The target is a bacterial N-acetyltransferase domain-containing protein.

Target sequence: MTFWTAWDGDALLGCGALKSLGADHGEIKSMRTARAHLRKGVPQAVLTVLLNEAERRGYARINLETGSSPAFLPAHALYARNGFARCGPFGDYLPNAFSVFMSKALPVRPAW

Starting binder sequence: MKINFKILTDPKKPLKAAYKIHLRNAKLISKSEKEAREELKKELLQIRKEWEDNPAMQKLLTDDNIDKLVEEMSDESVDKLFQ

Here is the predicted structure of the unmutated complex.
């Protein structure tokens, strides 16, 4: 699992991680934003770095698990506008009322 | 604002960064020290689960270390504990 931290000078703004689920699948994990730095575009900036790395790794799909409560509606909107759609549980996840699962297909690499 | 990114390859650095984010968030949203400690412990257990396949992280986030970090609630505690 590879972990990124996001900074403005010495101020820690947030983080996120990319985990391999297999040869062509990834999972976004550990998405966190410091609440004192909300509305600065930090979640989008972190997500962009993770998606770029997933493409560089050649992943065909990237998945995530997030919360289901209203507090997570901004995260759902962020993921939706970046091409994620709701899906069933993936990997070793079981369905539960507190989780929303989302998935995004990544661009197909040229054949060789 | 320019956002700079750092990639962290050793489990101590991700752990310190995640702890400091959660410490600040727990203090900001909680009505009491008890509530803040409960929130922080929950997030440390979640970090341990996220890294379940990493033996080095499991050795860092023992029950004793989690309890100490939750009790002390400071940047200095995580920096000292995982020098």
């Amino acid at each position: 699992m590879t972990f990124w931290t996001a900074w403005d000078g010495d101020a820690l703004l947030g983080c996120g991680a990319l985990k391999s689920l297999g040869a062509d699948h990834g999972e976004i994990k550990s998405m966190r934003t410091a609440r004192a730095h909300l509305r600065k575009g930090v979640p989008q900036a972190v997500l962009t770095v993770l998606l770029n790395e997933a493409e560089r790794r050649g992943y065909a799909r990237i998945n995530l698990e997030t919360g289901s409560s209203p507090a997570f509606l901004p995260a759902h909107a962020l993921y939706a506008r970046n091409g994620f759609a709701r899906c069933g549980p993936f990997g070793d996840y079981l369905p539960n009322a507190f989780s929303v699962f989302m998935s995004k297909a990544l661009p197909v690499r040229p054949a060789w | 604002m320019k956002i700079n990114f750092k990639i962290l390859t050793d489990p101590k650095k991700p752990l310190k960064a995640a702890y400091k984010i959660h410490l600040r968030n727990a203090k900001l949203i909680s009505k009491s020290e008890k509530e803040a400690r409960e929130e922080l412990k929950k997030e440390l257990l979640q970090i341990r689960k996220e890294w379940e396949d990493n033996p080095a992280m499991q050795k860092l986030l023992t029950d004793d270390n989690i309890d100490k970090l939750v009790e002390e609630m400071s940047d200095e505690s995580v920096d000292k504990l995982f020098q």

All structures and binding outcomes here come from computation, and none has been measured.

## Design 1

We begin with F5H, A18S, I29V and D53E. Binder F5 rests against target W4, A6, A45, V46 and V49. Binder A18 grazes target R32, I29 meets target R35, and D53 forms a salt bridge with target K19.

With these mutations, the binder's predicted hold on the target loosens, so the starting binder remains the parent sequence. No reliable pose emerges, but a polar histidine plausibly suits the hydrophobic patch less well than phenylalanine.

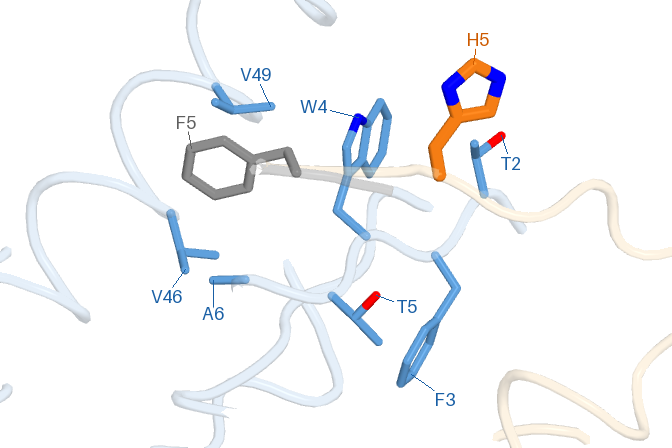
F5H overlaid on the parent pose near target W4, A6, V46 and V49, with the old side chain gray, the new one orange and target residues blue. The close-ups each come from a single predicted structure, whose polar contacts are dashed; the text goes by what most predictions agree on, which may be fewer bonds.

## Design 2

Next come N4G and E50K. Binder N4 pairs its backbone with target W7, while E50 hydrogen-bonds to target S30 and forms a salt bridge with target R32.

Where these mutations are made, predicted affinity slips. The pose is uncertain. Glycine may make the binder's strand too flexible, and lysine may repel the target's arginine.

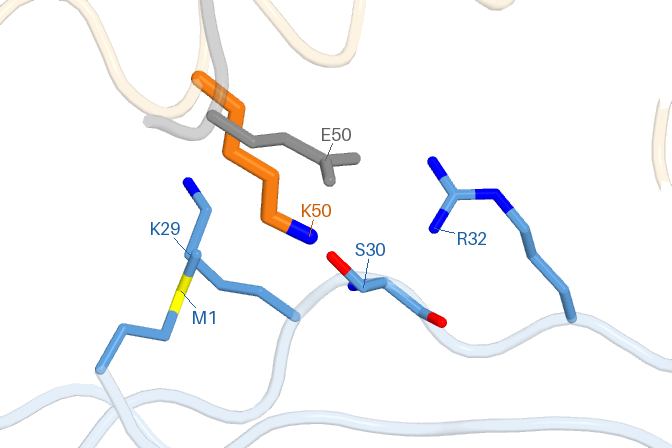
E50K overlaid on the parent pose beside target K29, S30 and R32.

## Design 3

This design combines I3L and E50N. Binder I3 nestles against target A6, L13 and V42, and E50 engages target S30 and R32.

The binder bearing both is predicted to stick worse than the parent sequence. Its contacts are unresolved, so either the altered branching or the lost charge could be responsible.

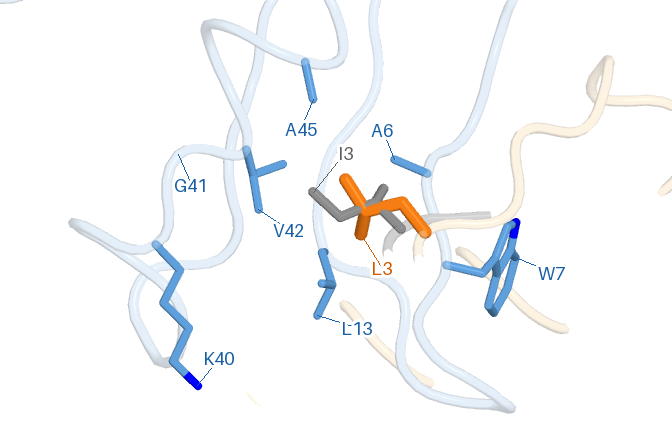
I3L among target A6, L13 and V42.

## Design 4

Here I3L joins M1K, L8E and E50A. Besides the contacts of binder I3 and E50, M1 touches target D8 and K40, and L8 lies against target F3 and T5, bonding to the backbone of the former.

With this set, the modelled hold loosens, and no dependable pose is found. Putting charges on two nonpolar contact residues may contribute.

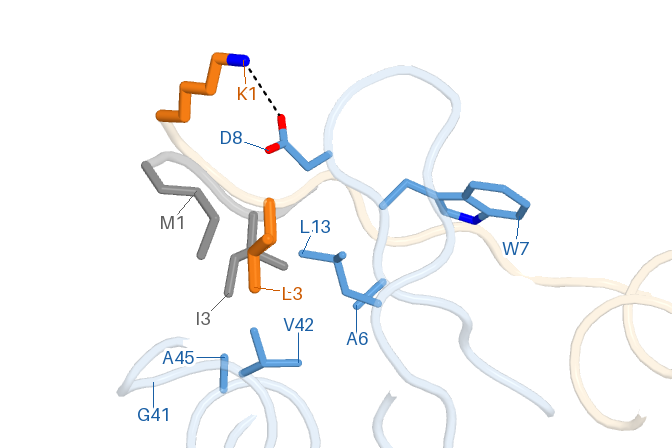
I3L and M1K near target A6, D8, L13 and V42.

## Design 5

I47A and E50Q both fall in the binder's second helix, where I47 brushes target R32 and E50 pairs with that arginine's charge.

Where both are made, computed affinity drops. The pose is unreliable, but glutamine cannot form a salt bridge and alanine offers less surface, so target R32 may be less well supported.

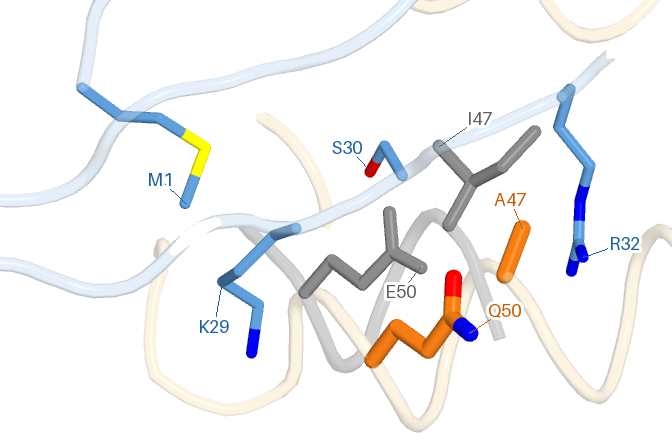
E50Q and I47A beside target S30 and R32.

## Design 6

N4Y and F5P alter the binder's strand, where N4 bonds to the backbone of target W7 and F5 covers the patch around target V46.

The binder bearing them is expected to stick less well than the parent sequence, and it cannot be placed with confidence. Proline is a likely cause, since it removes the aromatic ring and fits poorly in strands.

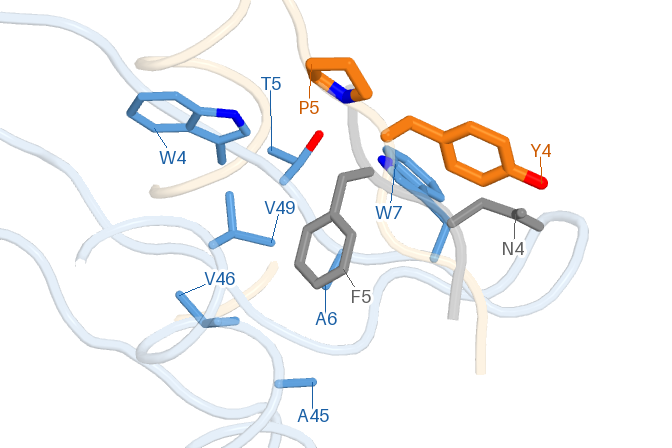
F5P and N4Y overlaid on the parent pose near target W4, W7, V46 and V49.

## Design 7

Now consider L8K, P14L, A17L and L28Y. Binder L8 and P14 both contact target F3, A17 skims target F3, T5 and L12, and L28 leans on target R35.

With these mutations, the predicted hold weakens. There is no trustworthy pose, though three simultaneous changes around target F3 could disturb the packing there.

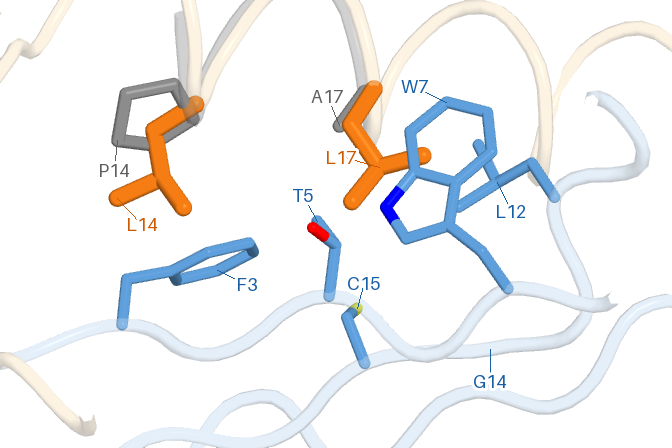
A17L and P14L overlaid on the parent pose near target F3, T5 and L12.

## Design 8

A17L returns with I7K. Binder I7 sits against target W4, while A17 just reaches target F3, T5 and L12.

Where this pair is introduced, predicted affinity falls, and the pose is again unsettled. Lysine may serve the strand less well than a β-branched hydrophobic residue, but its effect cannot be separated from that of A17L.

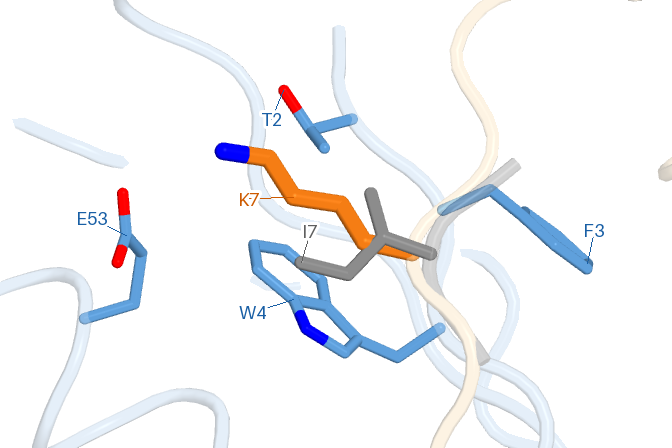
I7K near target T2, W4 and E53.

## Design 9

The mutations are P14K and E76D. Binder P14, in the first helix, touches target F3. Binder E76, in the fifth, has no lasting target contact.

The binder bearing both is predicted to stick far better than the parent sequence, and replaces it. Binder K14 still touches target F3, I7 gains target T2, and F5 loses target W4. These small shifts do not explain so large a gain. Replacing proline may help the helix settle, though neither mutation is tested alone.

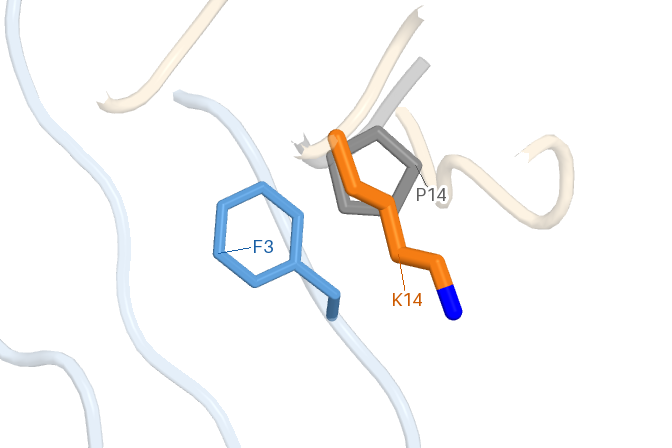
P14K beside target F3.

## Design 10

The new parent sequence receives A18V and E50K. Binder A18 grazes target R32, while E50 bonds to target K29 and S30 and forms a salt bridge with that same arginine.

With these mutations, the modelled hold loosens sharply. Binder V18 reaches target F3. Binder K50 keeps the bond to target K29 and pairs with target E65, but loses target S30 and sits close to target R32. Repulsion between the positive charges probably outweighs the new contacts.

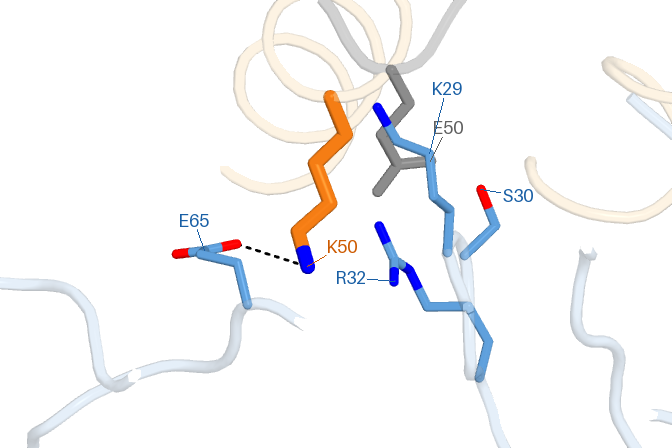
E50K among target K29, S30, R32 and E65.

## Design 11

This design carries K6M, I21N, H22N and I29E. Binder K6 bonds to target T5 and lies along target W7, and I21 fits against target L12, G14, C15 and R32. Binder H22 hydrogen-bonds to target R32, and I29 touches target R35.

Where all four are made, computed affinity falls steeply, with no reliable pose. One plausible cost is placing polar asparagine in the niche that binder I21 fills.

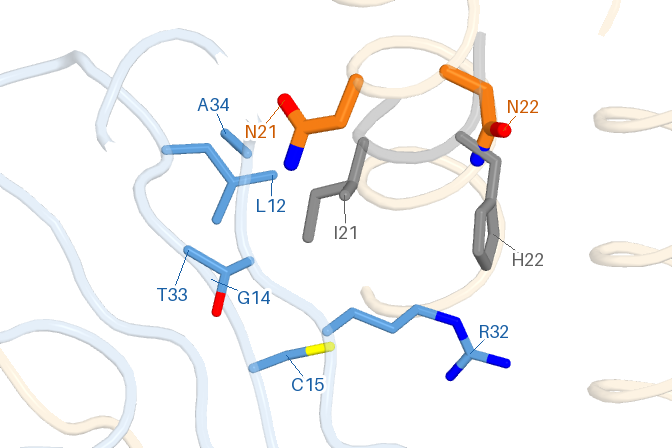
I21N and H22N overlaid on the parent pose near target L12, G14, C15 and R32.

## Design 12

K6N and I7M change neighbours in the binder's strand. K6 contacts target T5 and W7, and I7 contacts target T2 and W4.

The binder bearing them is predicted to stick worse than the parent sequence. Binder M7 keeps both partners. Binder N6 retains backbone pairing with target T5 but loses a further hydrogen bond to it, along with the packing against target W7. This suggests that asparagine offers the tryptophan too little nonpolar surface.

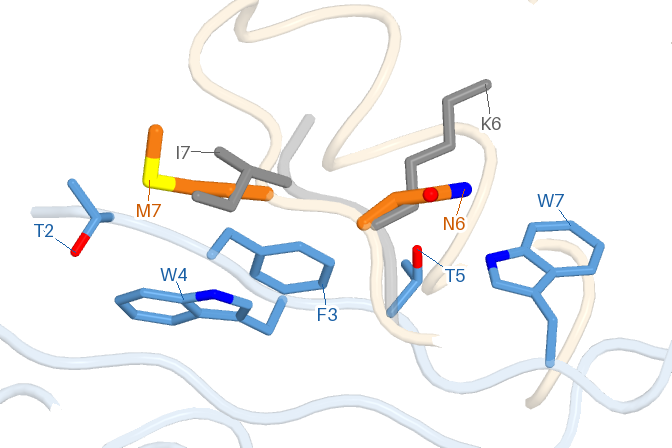
K6N and I7M along target T2, W4, T5 and W7.

## Design 13

Next are K2A, I3T, F5H and K20F. Binder K2 brushes target W7 and D8, and K20 touches target L12. Binder I3 and F5 together cover target A6, L13, V42, A45, V46 and V49.

With this set, the predicted hold becomes much looser. The contacts cannot be resolved, but making both I3 and F5 more polar probably leaves the target's hydrophobic patch poorly matched.

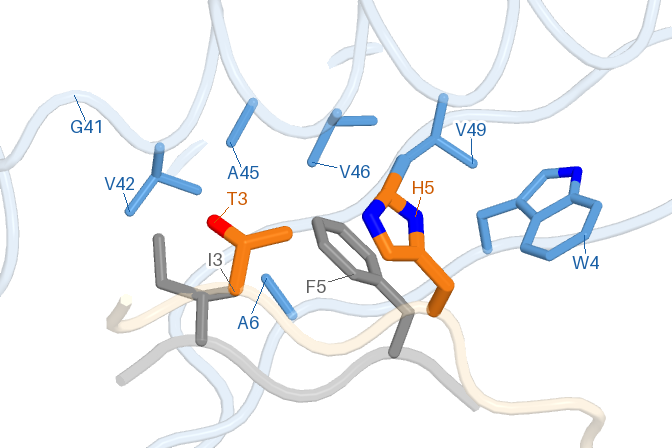
F5H and I3T near target A6, V42, A45, V46 and V49.

## Design 14

L8I and K14E alter two binder residues that meet target F3. L8 also rests on target T5.

Where they are made, modelled affinity drops a long way. Both new residues still touch target F3, but binder I8 loses target T5, I7 loses target T2, and E50 loses its bond to target K29. The changed branching may shift the strand, and the charge reversal may matter too.

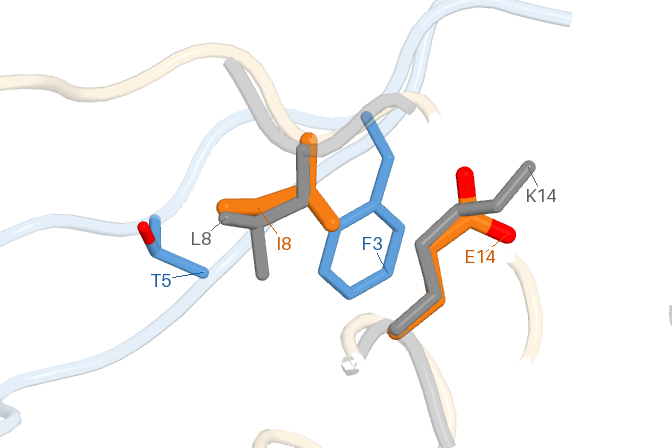
L8I and K14E beside target F3 and T5.

## Design 15

Here the mutations are H22G and N54D. Binder H22 lies against target R32 and hydrogen-bonds to it, while N54, in a binder loop, makes no persistent target contact.

The binder bearing both is expected to stick better than the parent sequence, and both are carried forward. Neither new residue holds a target contact. However, binder E43 now lies against target R32 and forms a salt bridge with it, and E50 settles against target S30. Removing histidine may clear the way for a better charge partner.

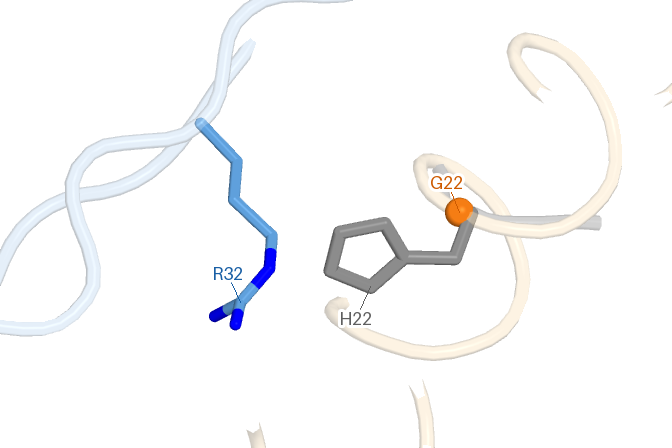
H22G beside target R32.

## Design 16

This design makes M1E, L8F, A17I and E43P. Binder M1 touches target D8, L13 and K40. Binder L8 and, more faintly, A17 meet the surface around target F3 and T5, while E43 pairs with target R32.

With these mutations, the computed hold loosens greatly. Binder I17 gains packing on target F3, T5, W7 and L12, but E1 largely disengages, F8 stops packing against target F3, and P43 loses the salt bridge. Proline may also distort the second helix, and E1 may repel target D8.

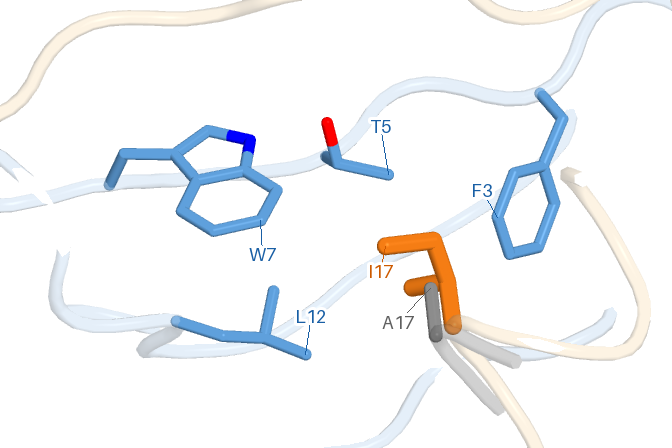
A17I among target F3, T5, W7 and L12.

## Design 17

Now take N4K, A18L, K34E and D75E. Binder N4 pairs with the backbone of target W7, and A18 grazes target R32. Binder K34 and D75 have no stable target contacts.

Where these are made, predicted affinity climbs, giving a new parent sequence. Binder K4 keeps the backbone bond, L18 spans target F3 and R32, and W51 hydrogen-bonds to target S30, although binder E43, I47 and E50 lose some packing. Leucine plausibly fills space that alanine leaves empty, but its contribution is not isolated.

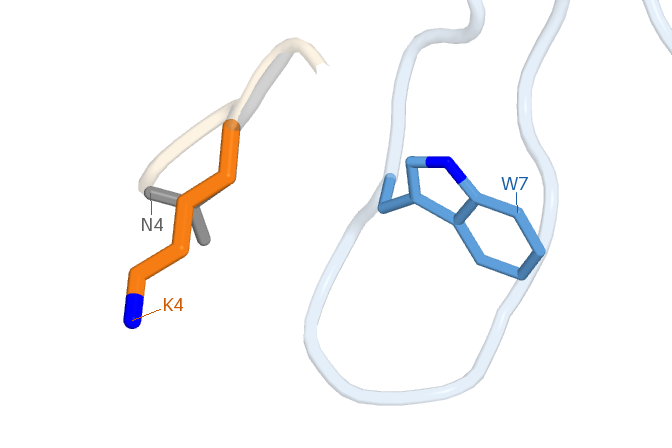
N4K beside target W7.

## Design 18

K6V accompanies A17R. Binder K6 bonds to target T5 and rests on target W7, while A17 only skims target F3, T5 and L12.

The binder bearing them is predicted to stick about as well as the parent sequence, which is retained. Binder V6 preserves lysine's contacts, suggesting that nonpolar surface matters more here than charge. Binder R17 reaches target T5, W7 and L12, while I21 loses target R32, perhaps offsetting the gain.

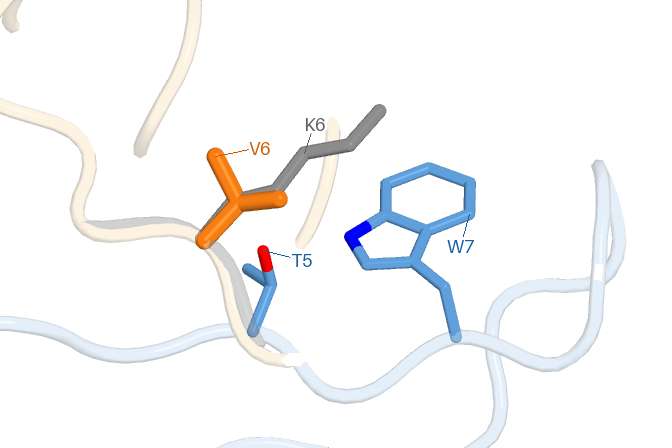
K6V beside target T5 and W7.

## Design 19

The mutations are L8Q, K20L, L28I and E50A. Binder L8 contacts target F3 and T5, K20 touches target L12, L28 meets target R35 and A36, and E50 engages target K29, S30 and R32.

With this set, the predicted hold is essentially unchanged, and the parent sequence stays. Binder Q8 keeps its contacts and adds a hydrogen bond to target T5, and I28 keeps its partners, but L20 and A50 make only glancing contact. Binder E50 is therefore dispensable in this setting, perhaps because E43 also pairs with target R32 or because Q8 compensates.

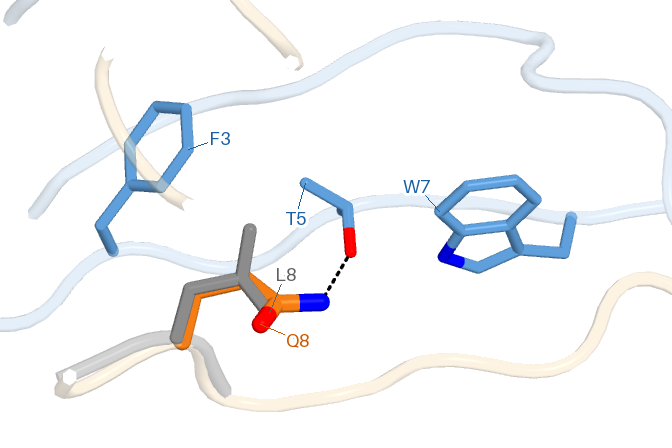
L8Q near target F3, T5 and W7.

## What the predictions favor

Design 17 is the best overall and is predicted to bind far better than the start. It carries N4K, P14K, A18L, H22G, K34E, N54D, D75E and E76D.

Final binder sequence: MKIKFKILTDPKKKLKALYKIGLRNAKLISKSEEEAREELKKELLQIRKEWEDDPAMQKLLTDDNIDKLVEEMSEDSVDKLFQ

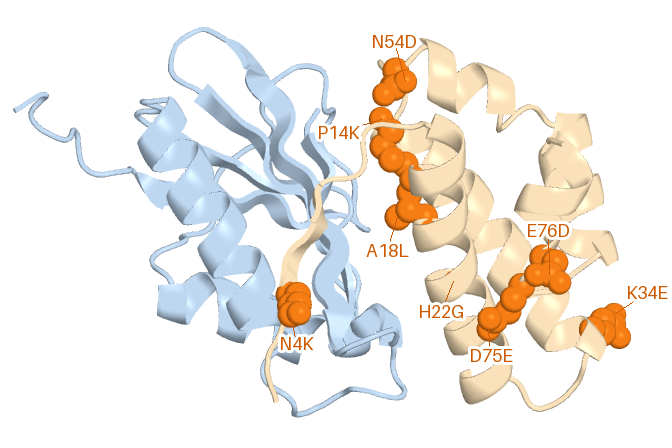
The final complex, with the target pale blue, the binder pale orange and side chains that differ from the start as orange spheres.

The predictions favor a binder whose backbone at positions 4, 6 and 8 pairs with target W7, T5 and F3. Hydrophobic binder residues I3 and F5 cover the patch around target A6, V42 and V46, and I7 meets target T2 and W4. Position 6 appears to need nonpolar surface for target W7, from lysine or valine. Leucine or glutamine at position 8 reaches both target F3 and T5.

In the binder's first helix, the favored combination places K14 and L18 against target F3, I21 by target L12 and C15, and N25, L28 and I29 around target R35. A small residue at position 22 seems to let binder E43 reach target R32. The predictions favor an acidic partner for that arginine, with binder W51 against target F3 and D53 paired with target K19.

They disfavor polar residues at binder positions 3, 5 and 21, proline at 5 or 43, and lysine at 50. Because every design changes several residues together, these preferences remain inferences from combinations.